The target is an ArsR family transcriptional regulator from a Bacteroidota bacterium.

Target sequence: MNTHTSIPKVQIAMEKCGYQSLHLMDDPDKLKRVARLMKTVGHPSRILIIDLLLEQDRLPVKDIYEAVDISQSSASQHLKALEDVGILISEREGKHICYMIQNNQVRNLLGCVTACTDC

Starting binder sequence: SDKALDIAYQRTKDFVEKRGIKASEKQKEQIAFFGLLVMYIVAEDEKGKEVTEEELEKEFEDEEFKKLFDMLVNLIIRIMQKNGLIKKQ

Computed backbone of the complex, before any changes:
């Protein structure tokens, strides 16, 4: 993971927007988590999965890969990546694994957008 | 001046206007900023090295990069709508 080459530009851009007023600059571990979240979201299939689950409460893996039109193996990889950063959670429902959005991580994405109060 | 940010802002403004979305100037700036940060991270991960502002500006000529940016804009708008910051369509 090449987090060091991306972090300075993210930090500089956030400072330009006044982001430091939200205390993220005071916690380097939080900045790393924000960068990891943004990196994970920066994929077309993952964006489509999130968008689908914003409209649907919960879906089994099959419905997700069919709706996004990707293979089962690709869907499993994307879903795991989104779960690892906390955007999605999974739950067993009978014989199926269902995925849904974890609300506070969606709010973390929004916090990144609204962090610059003086922009 | 940051020309990549100007491009990102103009694309966000066009996206919002084309779809009749009611977003303030500050909200459009915030959306463009988010998208630009993600594009920086993606570009640097793909190249395995630091990306200059000029290089990112050039990446916005690529159709797949433009598509990803527009998808990011749509995503954050949808999140803002779910949180009551922008009116739902």
């Amino acid at each position: 993971m090449n987090t060091h080459t991306s972090i300075p530009k993210v930090q500089i851009a956030m400072e330009k927007c006044g982001y430091q007023s939200l205390h993220l600059m005071d916690d380097p571990d939080k900045l790393k988590r924000v960068a990891r979240l943004m990196k994970t979201v920066g994929h077309p299939s993952r964006i489509l999965i999130i968008d689908l689950l914003l409209e649907q409460d919960r879906l089994p893996v099959k419905d997700i890969y069919e709706a996004v039109d990707i293979s089962q193996s690709s869907a499993s990889q994307h879903l795991k990546a989104l779960e690892d950063v906390g955007i999605l959670i999974s739950e067993r429902e009978g014989k199926h694994i269902c995925y849904m959005i974890q609300n506070n991580q969606v709010r973390n994405l929004l916090g990144c957008v609204t962090a610059c109060t003086d922009c | 001046s940051d020309k990549a940010l100007d491009i990102a802002y103009q694309r966000t403004k066009d996206f919002v206007e084309k779809r009749g979305i009611k977003a303030s100037e500050k909200q459009k700036e915030q959306i463009a900023f988010f998208g630009l940060l993600v594009m920086y991270i993606v570009a640097e991960d793909e190249k395995g090295k630091e990306v200059t502002e000029e290089e990112l500006e050039k990446e916005f000529e690529d159709e797949e990069f433009k598509k990803l940016f527009d998808m990011l804009v749509n995503l954050i708008i949808r999140i803002m709508q779910k949180n009551g910051l922008i009116k739902k369509q």

All structures and binding outcomes here are computer predictions, not measurements.

## Step 1: Y40W/L75Y

Does Y40W/L75Y in the binder improve, impair or maintain binding? It likely impairs it severely, so the starting design remains the template, the best so far. Binder Y40 rests on target K9, and L75 on target I47 and I50. The larger rings may crowd these sites, but the variant cannot be placed reliably.

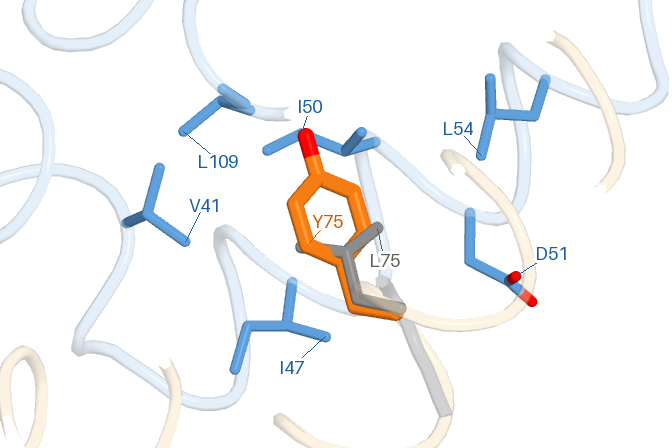
L75Y overlaid on the template's pose near target I47 and I50, with the old side chain gray, the new one orange and target residues blue. Here and below, any dashes link polar atoms that lie close in one sampled model; the text follows the consensus of the predictions, so the two can differ.

## Step 2: L68F/I79G

Would L68F/I79G be a gain or a loss? A large predicted loss, with no dependable pose. Binder L68 lies against target G42, H43 and P44, while I79 covers target V106, L109 and L110. Glycine probably leaves that hydrophobic patch bare and weakens helix 4, though phenylalanine may also contribute.

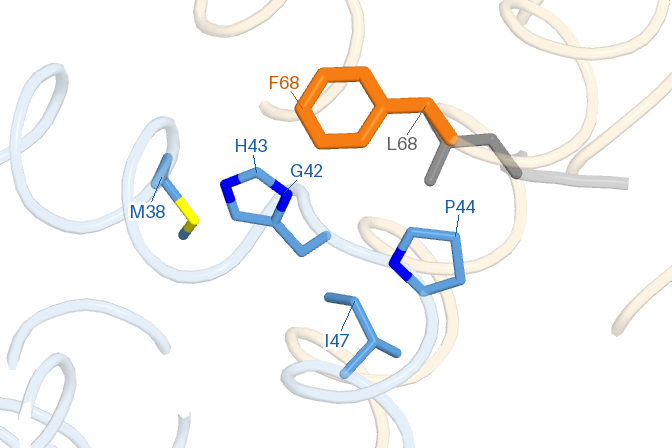
L68F near target G42, H43 and P44.

## Step 3: I41W/L68I/I79V

Would you expect I41W/L68I/I79V to loosen the binder's hold? Yes, greatly in the model, which finds no convincing arrangement. Binder I41 sits among target V10, M38 and K39, where tryptophan may be too bulky. The other replacements reshape two helix 4 contacts, so the cause is unclear.

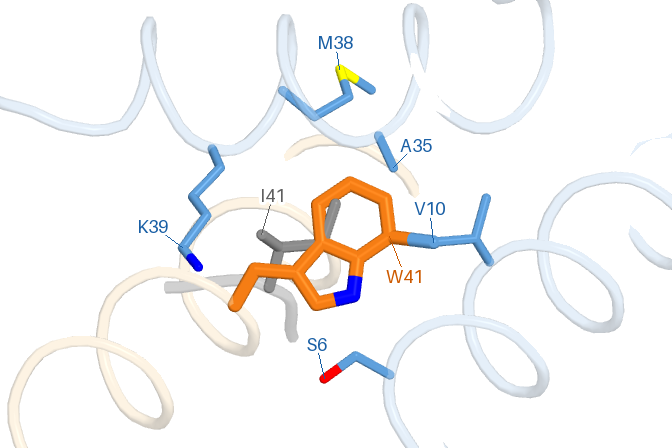
I41W near target V10, M38 and K39.

## Step 4: E44K/K82R

Is E44K/K82R tolerated? No, predicted affinity falls sharply. Binder R82 keeps the hydrogen bond to target L54's backbone, but K44 loses glutamate's bonds to target S6. The pose shifts, and binder Y40 and V51 leave target K9. A positive charge near that lysine is a plausible cause.

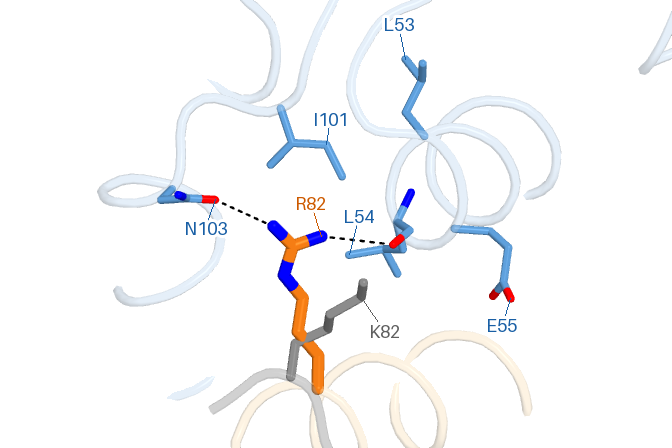
K82R near target L54 and E55.

## Step 5: F34W/R78K

How does F34W/R78K affect binding? It likely does great harm, leaving the pose uncertain. Binder F34 nestles against target M38, L109 and V113, and R78 forms salt bridges with target D51 and E55. Tryptophan may overfill the first site, while lysine may bridge the two acids less well.

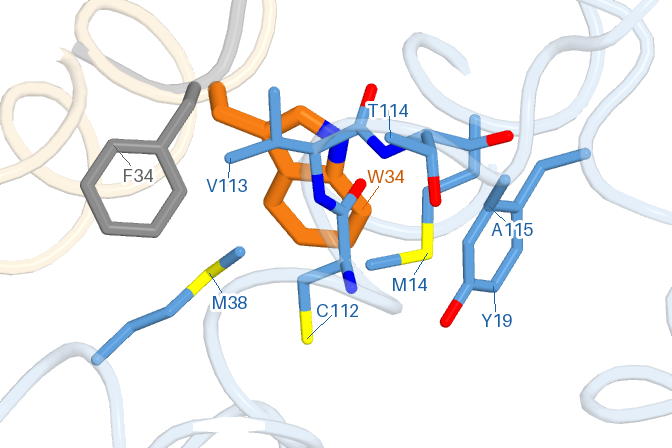
F34W overlaid on the template's pose near target M38 and V113.

## Step 6: E29K/I41V/L72K

Is E29K/I41V/L72K a gain or a loss? A heavy computed loss, without a trustworthy pose. Binder E29 has no lasting target contact, and valine only trims I41. L72K is the likeliest cause, since it puts a charge where leucine meets hydrophobic target I47.

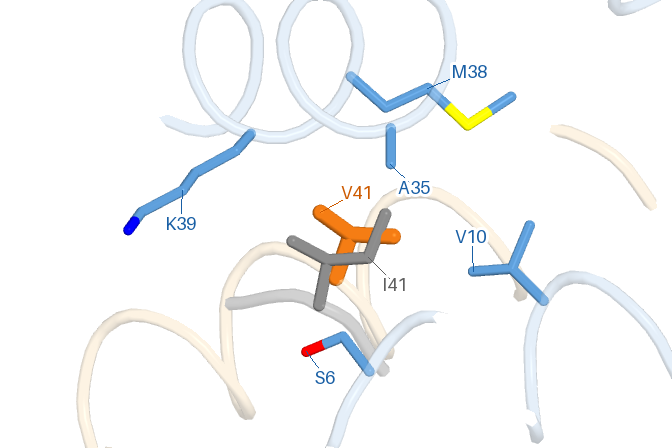
I41V overlaid on the template's pose near target V10, M38 and K39.

## Step 7: E44Q/L75M

Would E44Q/L75M loosen the hold? Yes, the modelled hold is far weaker and no clear pose emerges. Glutamine removes binder E44's charge beside target S6, and methionine puts a more flexible chain against target I47 and I50. Both changes are mild, and the contacts do not explain so large a drop.

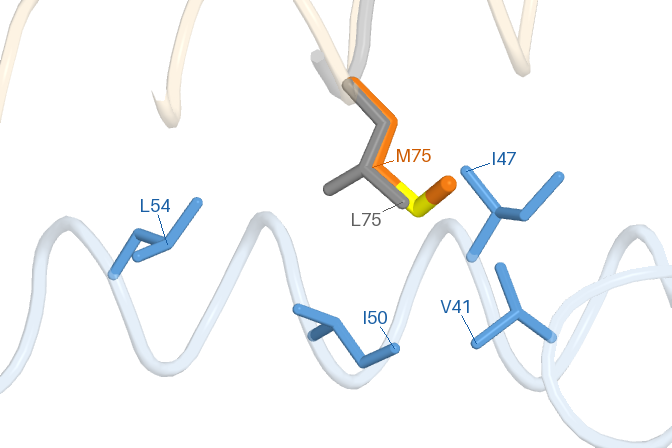
L75M overlaid on the template's pose near target I47 and I50.

## Step 8: T52W/R78G/K82V

Can the binder take T52W/R78G/K82V without losing affinity? No, predicted affinity drops steeply, with no credible pose. Binder T52 only grazes target K9. The other replacements remove the side chains that bond to target D51, E55 and the L54 backbone, which probably loosens helix 4.

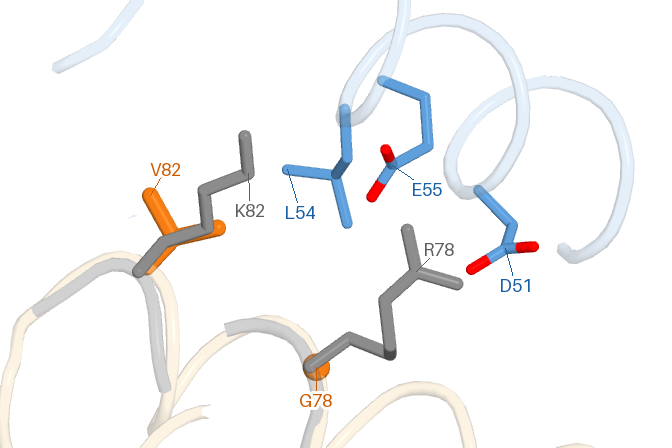
R78G/K82V overlaid on the template's pose near target D51, L54 and E55.

## Step 9: I76V/I79L

Does I76V/I79L improve, impair or maintain binding? It likely maintains it, and the template stays. Binder V76 still meets target V113. L79 keeps target V106 and trades L109 and L110 for L54, while binder F33 and L37 lose target M14. The hydrophobic patch seems to accept some reshaping.

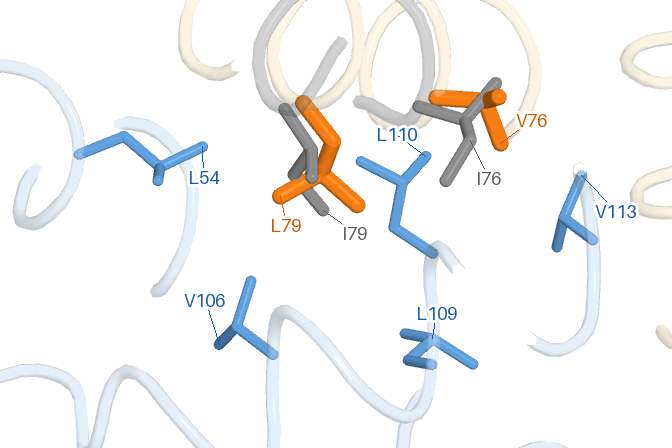
I76V/I79L near target L54, V106, L110 and V113.

## Step 10: F33L/L75R

Would F33L/L75R be a gain or a loss? A large predicted loss, with the pose unresolved. Binder F33 covers target A13, M14 and C17, and leucine offers less surface. Arginine is the stronger suspect, bringing charge against target I47 and I50.

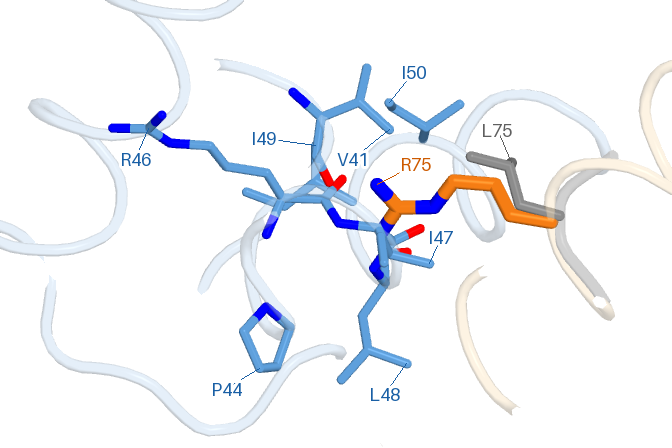
L75R overlaid on the template's pose near target I47 and I50.

## Step 11: V38T/I41V/L68H

Should V38T/I41V/L68H loosen the hold? No, it is predicted to tighten it, and this becomes the template. Binder T38 still touches target M38, and V41 keeps target M38 and K39 while releasing V10. H68 stays on target P44 and hydrogen-bonds to the G42 backbone, which leucine's side chain cannot do. Binder E44 also gains a salt bridge to target K9. These polar links may explain the gain, but no replacement is tested alone.

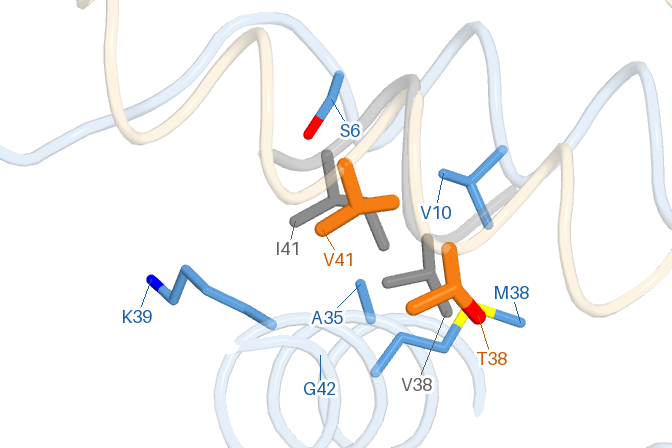
V38T/I41V near target V10, M38 and K39.

## Step 12: F33M/I76L/I79L

Is F33M/I76L/I79L tolerated? Yes, computed affinity even improves, making this the new template. Binder M33 keeps target A13 but loses C17 and C116, and L76 only brushes target L110 and V113. L79 adds target L54 to V106 and L110, and binder R78 settles against target E55. Helix 4 may sit better, although I79L brought no gain alongside I76V.

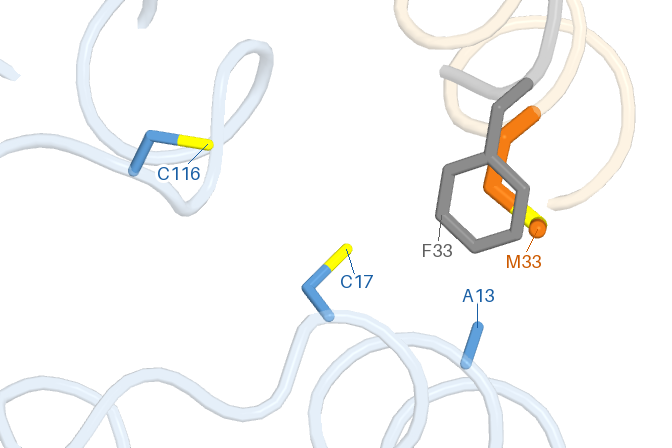
F33M near target A13, C17 and C116.

## Step 13: L37N/T38V/E44K

What does L37N/T38V/E44K do to binding? It likely impairs it badly, and no reliable pose remains. Asparagine puts a polar group where binder L37 meets target V10, A13 and M38, and valine removes T38's hydroxyl. K44 reverses the charge of a residue bonded to target T5, S6 and K9, probably repelling the last.

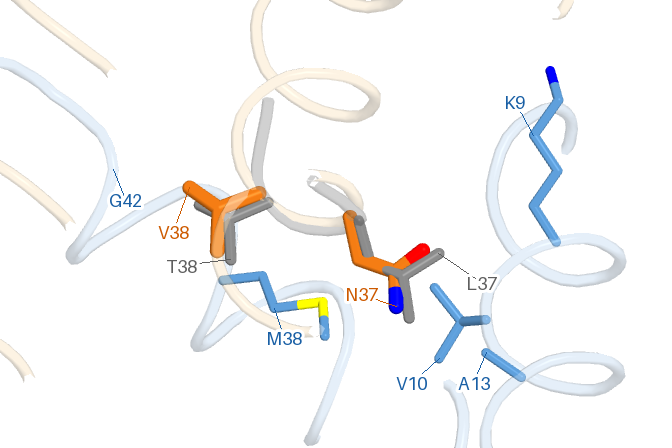
L37N/T38V overlaid on the template's pose near target V10, A13 and M38.

## Step 14: M33F/T38V/H68L

Is M33F/T38V/H68L a gain or a loss? A large modelled loss. Binder F33 regains target C17 and V38 keeps target M38, but L68 gives up the hydrogen bond to target G42, and binder L85 leaves target L110. The three outgoing residues matter as a group, perhaps through that bond.

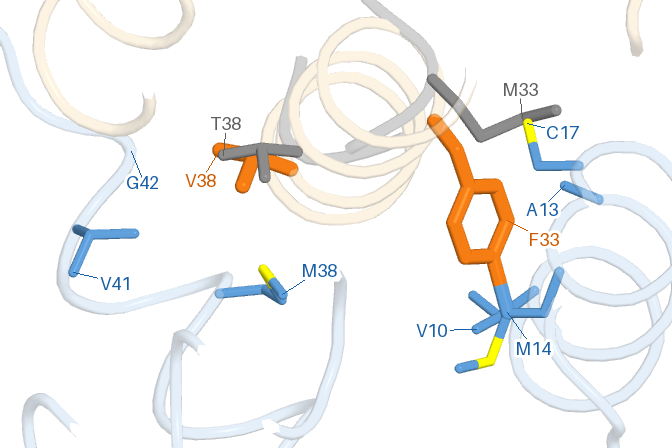
M33F/T38V near target A13, C17 and M38.

## Step 15: F34V/E50Q/K82H

Would you expect F34V/E50Q/K82H to loosen the hold? Yes, by a wide margin in the prediction. Binder F34 spans target M38, L109, C112 and V113, whereas valine reaches only V113. Q50 loses target T5, and binder E44's salt bridge breaks. H82's new hydrogen bond to target N103 apparently cannot offset these losses.

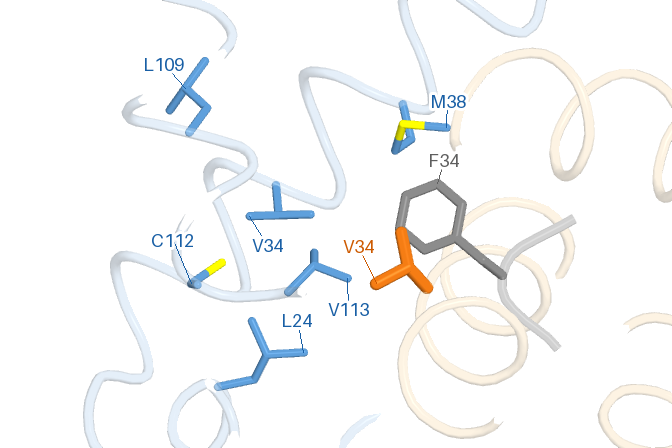
F34V near target M38, L109, C112 and V113.

## Step 16: Q30L/L72A/N83L

Does affinity survive Q30L/L72A/N83L? No, it is expected to fall greatly. Binder L30 adds target Y19, and L83 adds target V106 and R107. However, A72 scarcely reaches target I47, binder F34 loses target L109 and C112, and T38 loses target M38. Extra contact at the rim seems a poor trade for central packing.

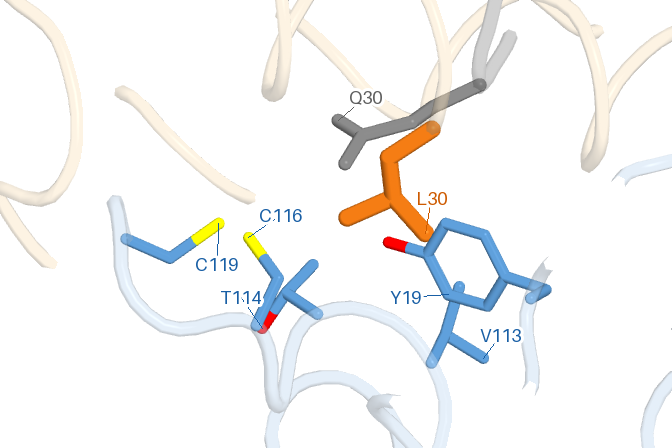
Q30L near target Y19, V113 and T114.

## Step 17: E29K/N83E

Does E29K/N83E improve, impair or maintain binding? It likely improves it, and both replacements join the template. Binder K29 now touches target C119, as does M33, and Q30 hydrogen-bonds to target C116's backbone. E83 keeps target L110 and adds R107, whose positive charge may suit it, though no salt bridge appears. Either replacement could drive the gain.

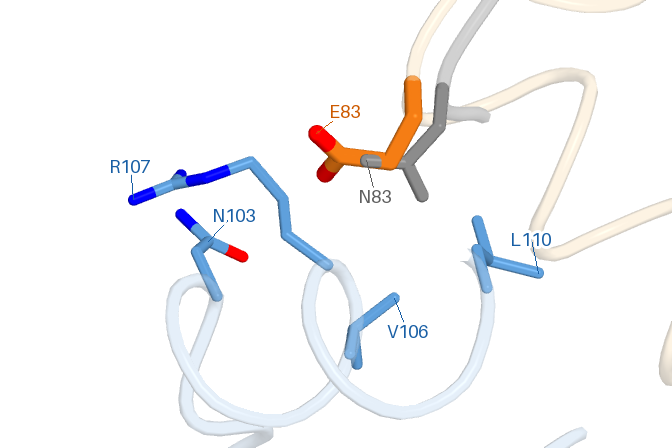
N83E near target R107 and L110.

## What the target wants

The best design carries E29K/F33M/V38T/I41V/L68H/I76L/I79L/N83E. Its interface is modelled with confidence, and its predicted binding is far better than the starting design's.

Final binder sequence: SDKALDIAYQRTKDFVEKRGIKASEKQKKQIAMFGLLTMYVVAEDEKGKEVTEEELEKEFEDEEFKKHFDMLVNLLIRLMQKEGLIKKQ

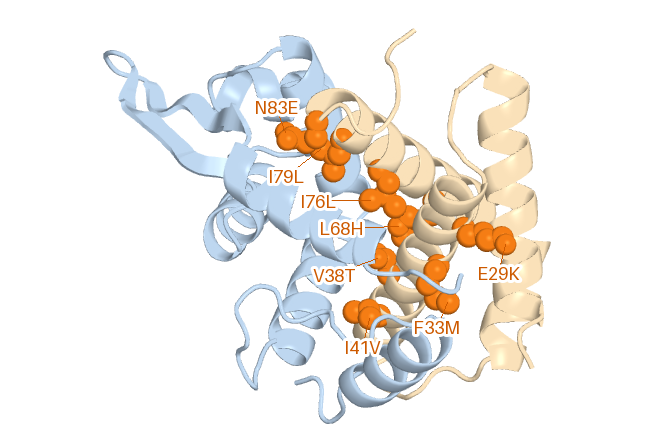
The final complex, with the target pale blue, the binder pale orange and changed side chains as orange spheres.

The predictions favor a hydrophobic center on two binder helices, though every lesson comes from combined replacements. Helix 2 uses F34 against target M38, L109, C112 and V113, with L37 and a small V41 also on target M38. Helix 4 uses leucines at 72 and 75 on target I47, and at 79 on target L54, V106 and L110.

Around this center, they favor matched polar partners: binder E44 for target S6 and K9, D45 for target K39, H68 for the target G42 backbone, and R78 for target D51. Binder M33 and T38 are best kept with H68, and K29 with E83.

Designs are predicted to fare poorly when they put tryptophan at binder 34, 40 or 41, charge at 72 or 75, or a polar residue at 37. The same goes for removing the acid at 44 or cutting deeply into the side chains at 34, 72, 78 or 79.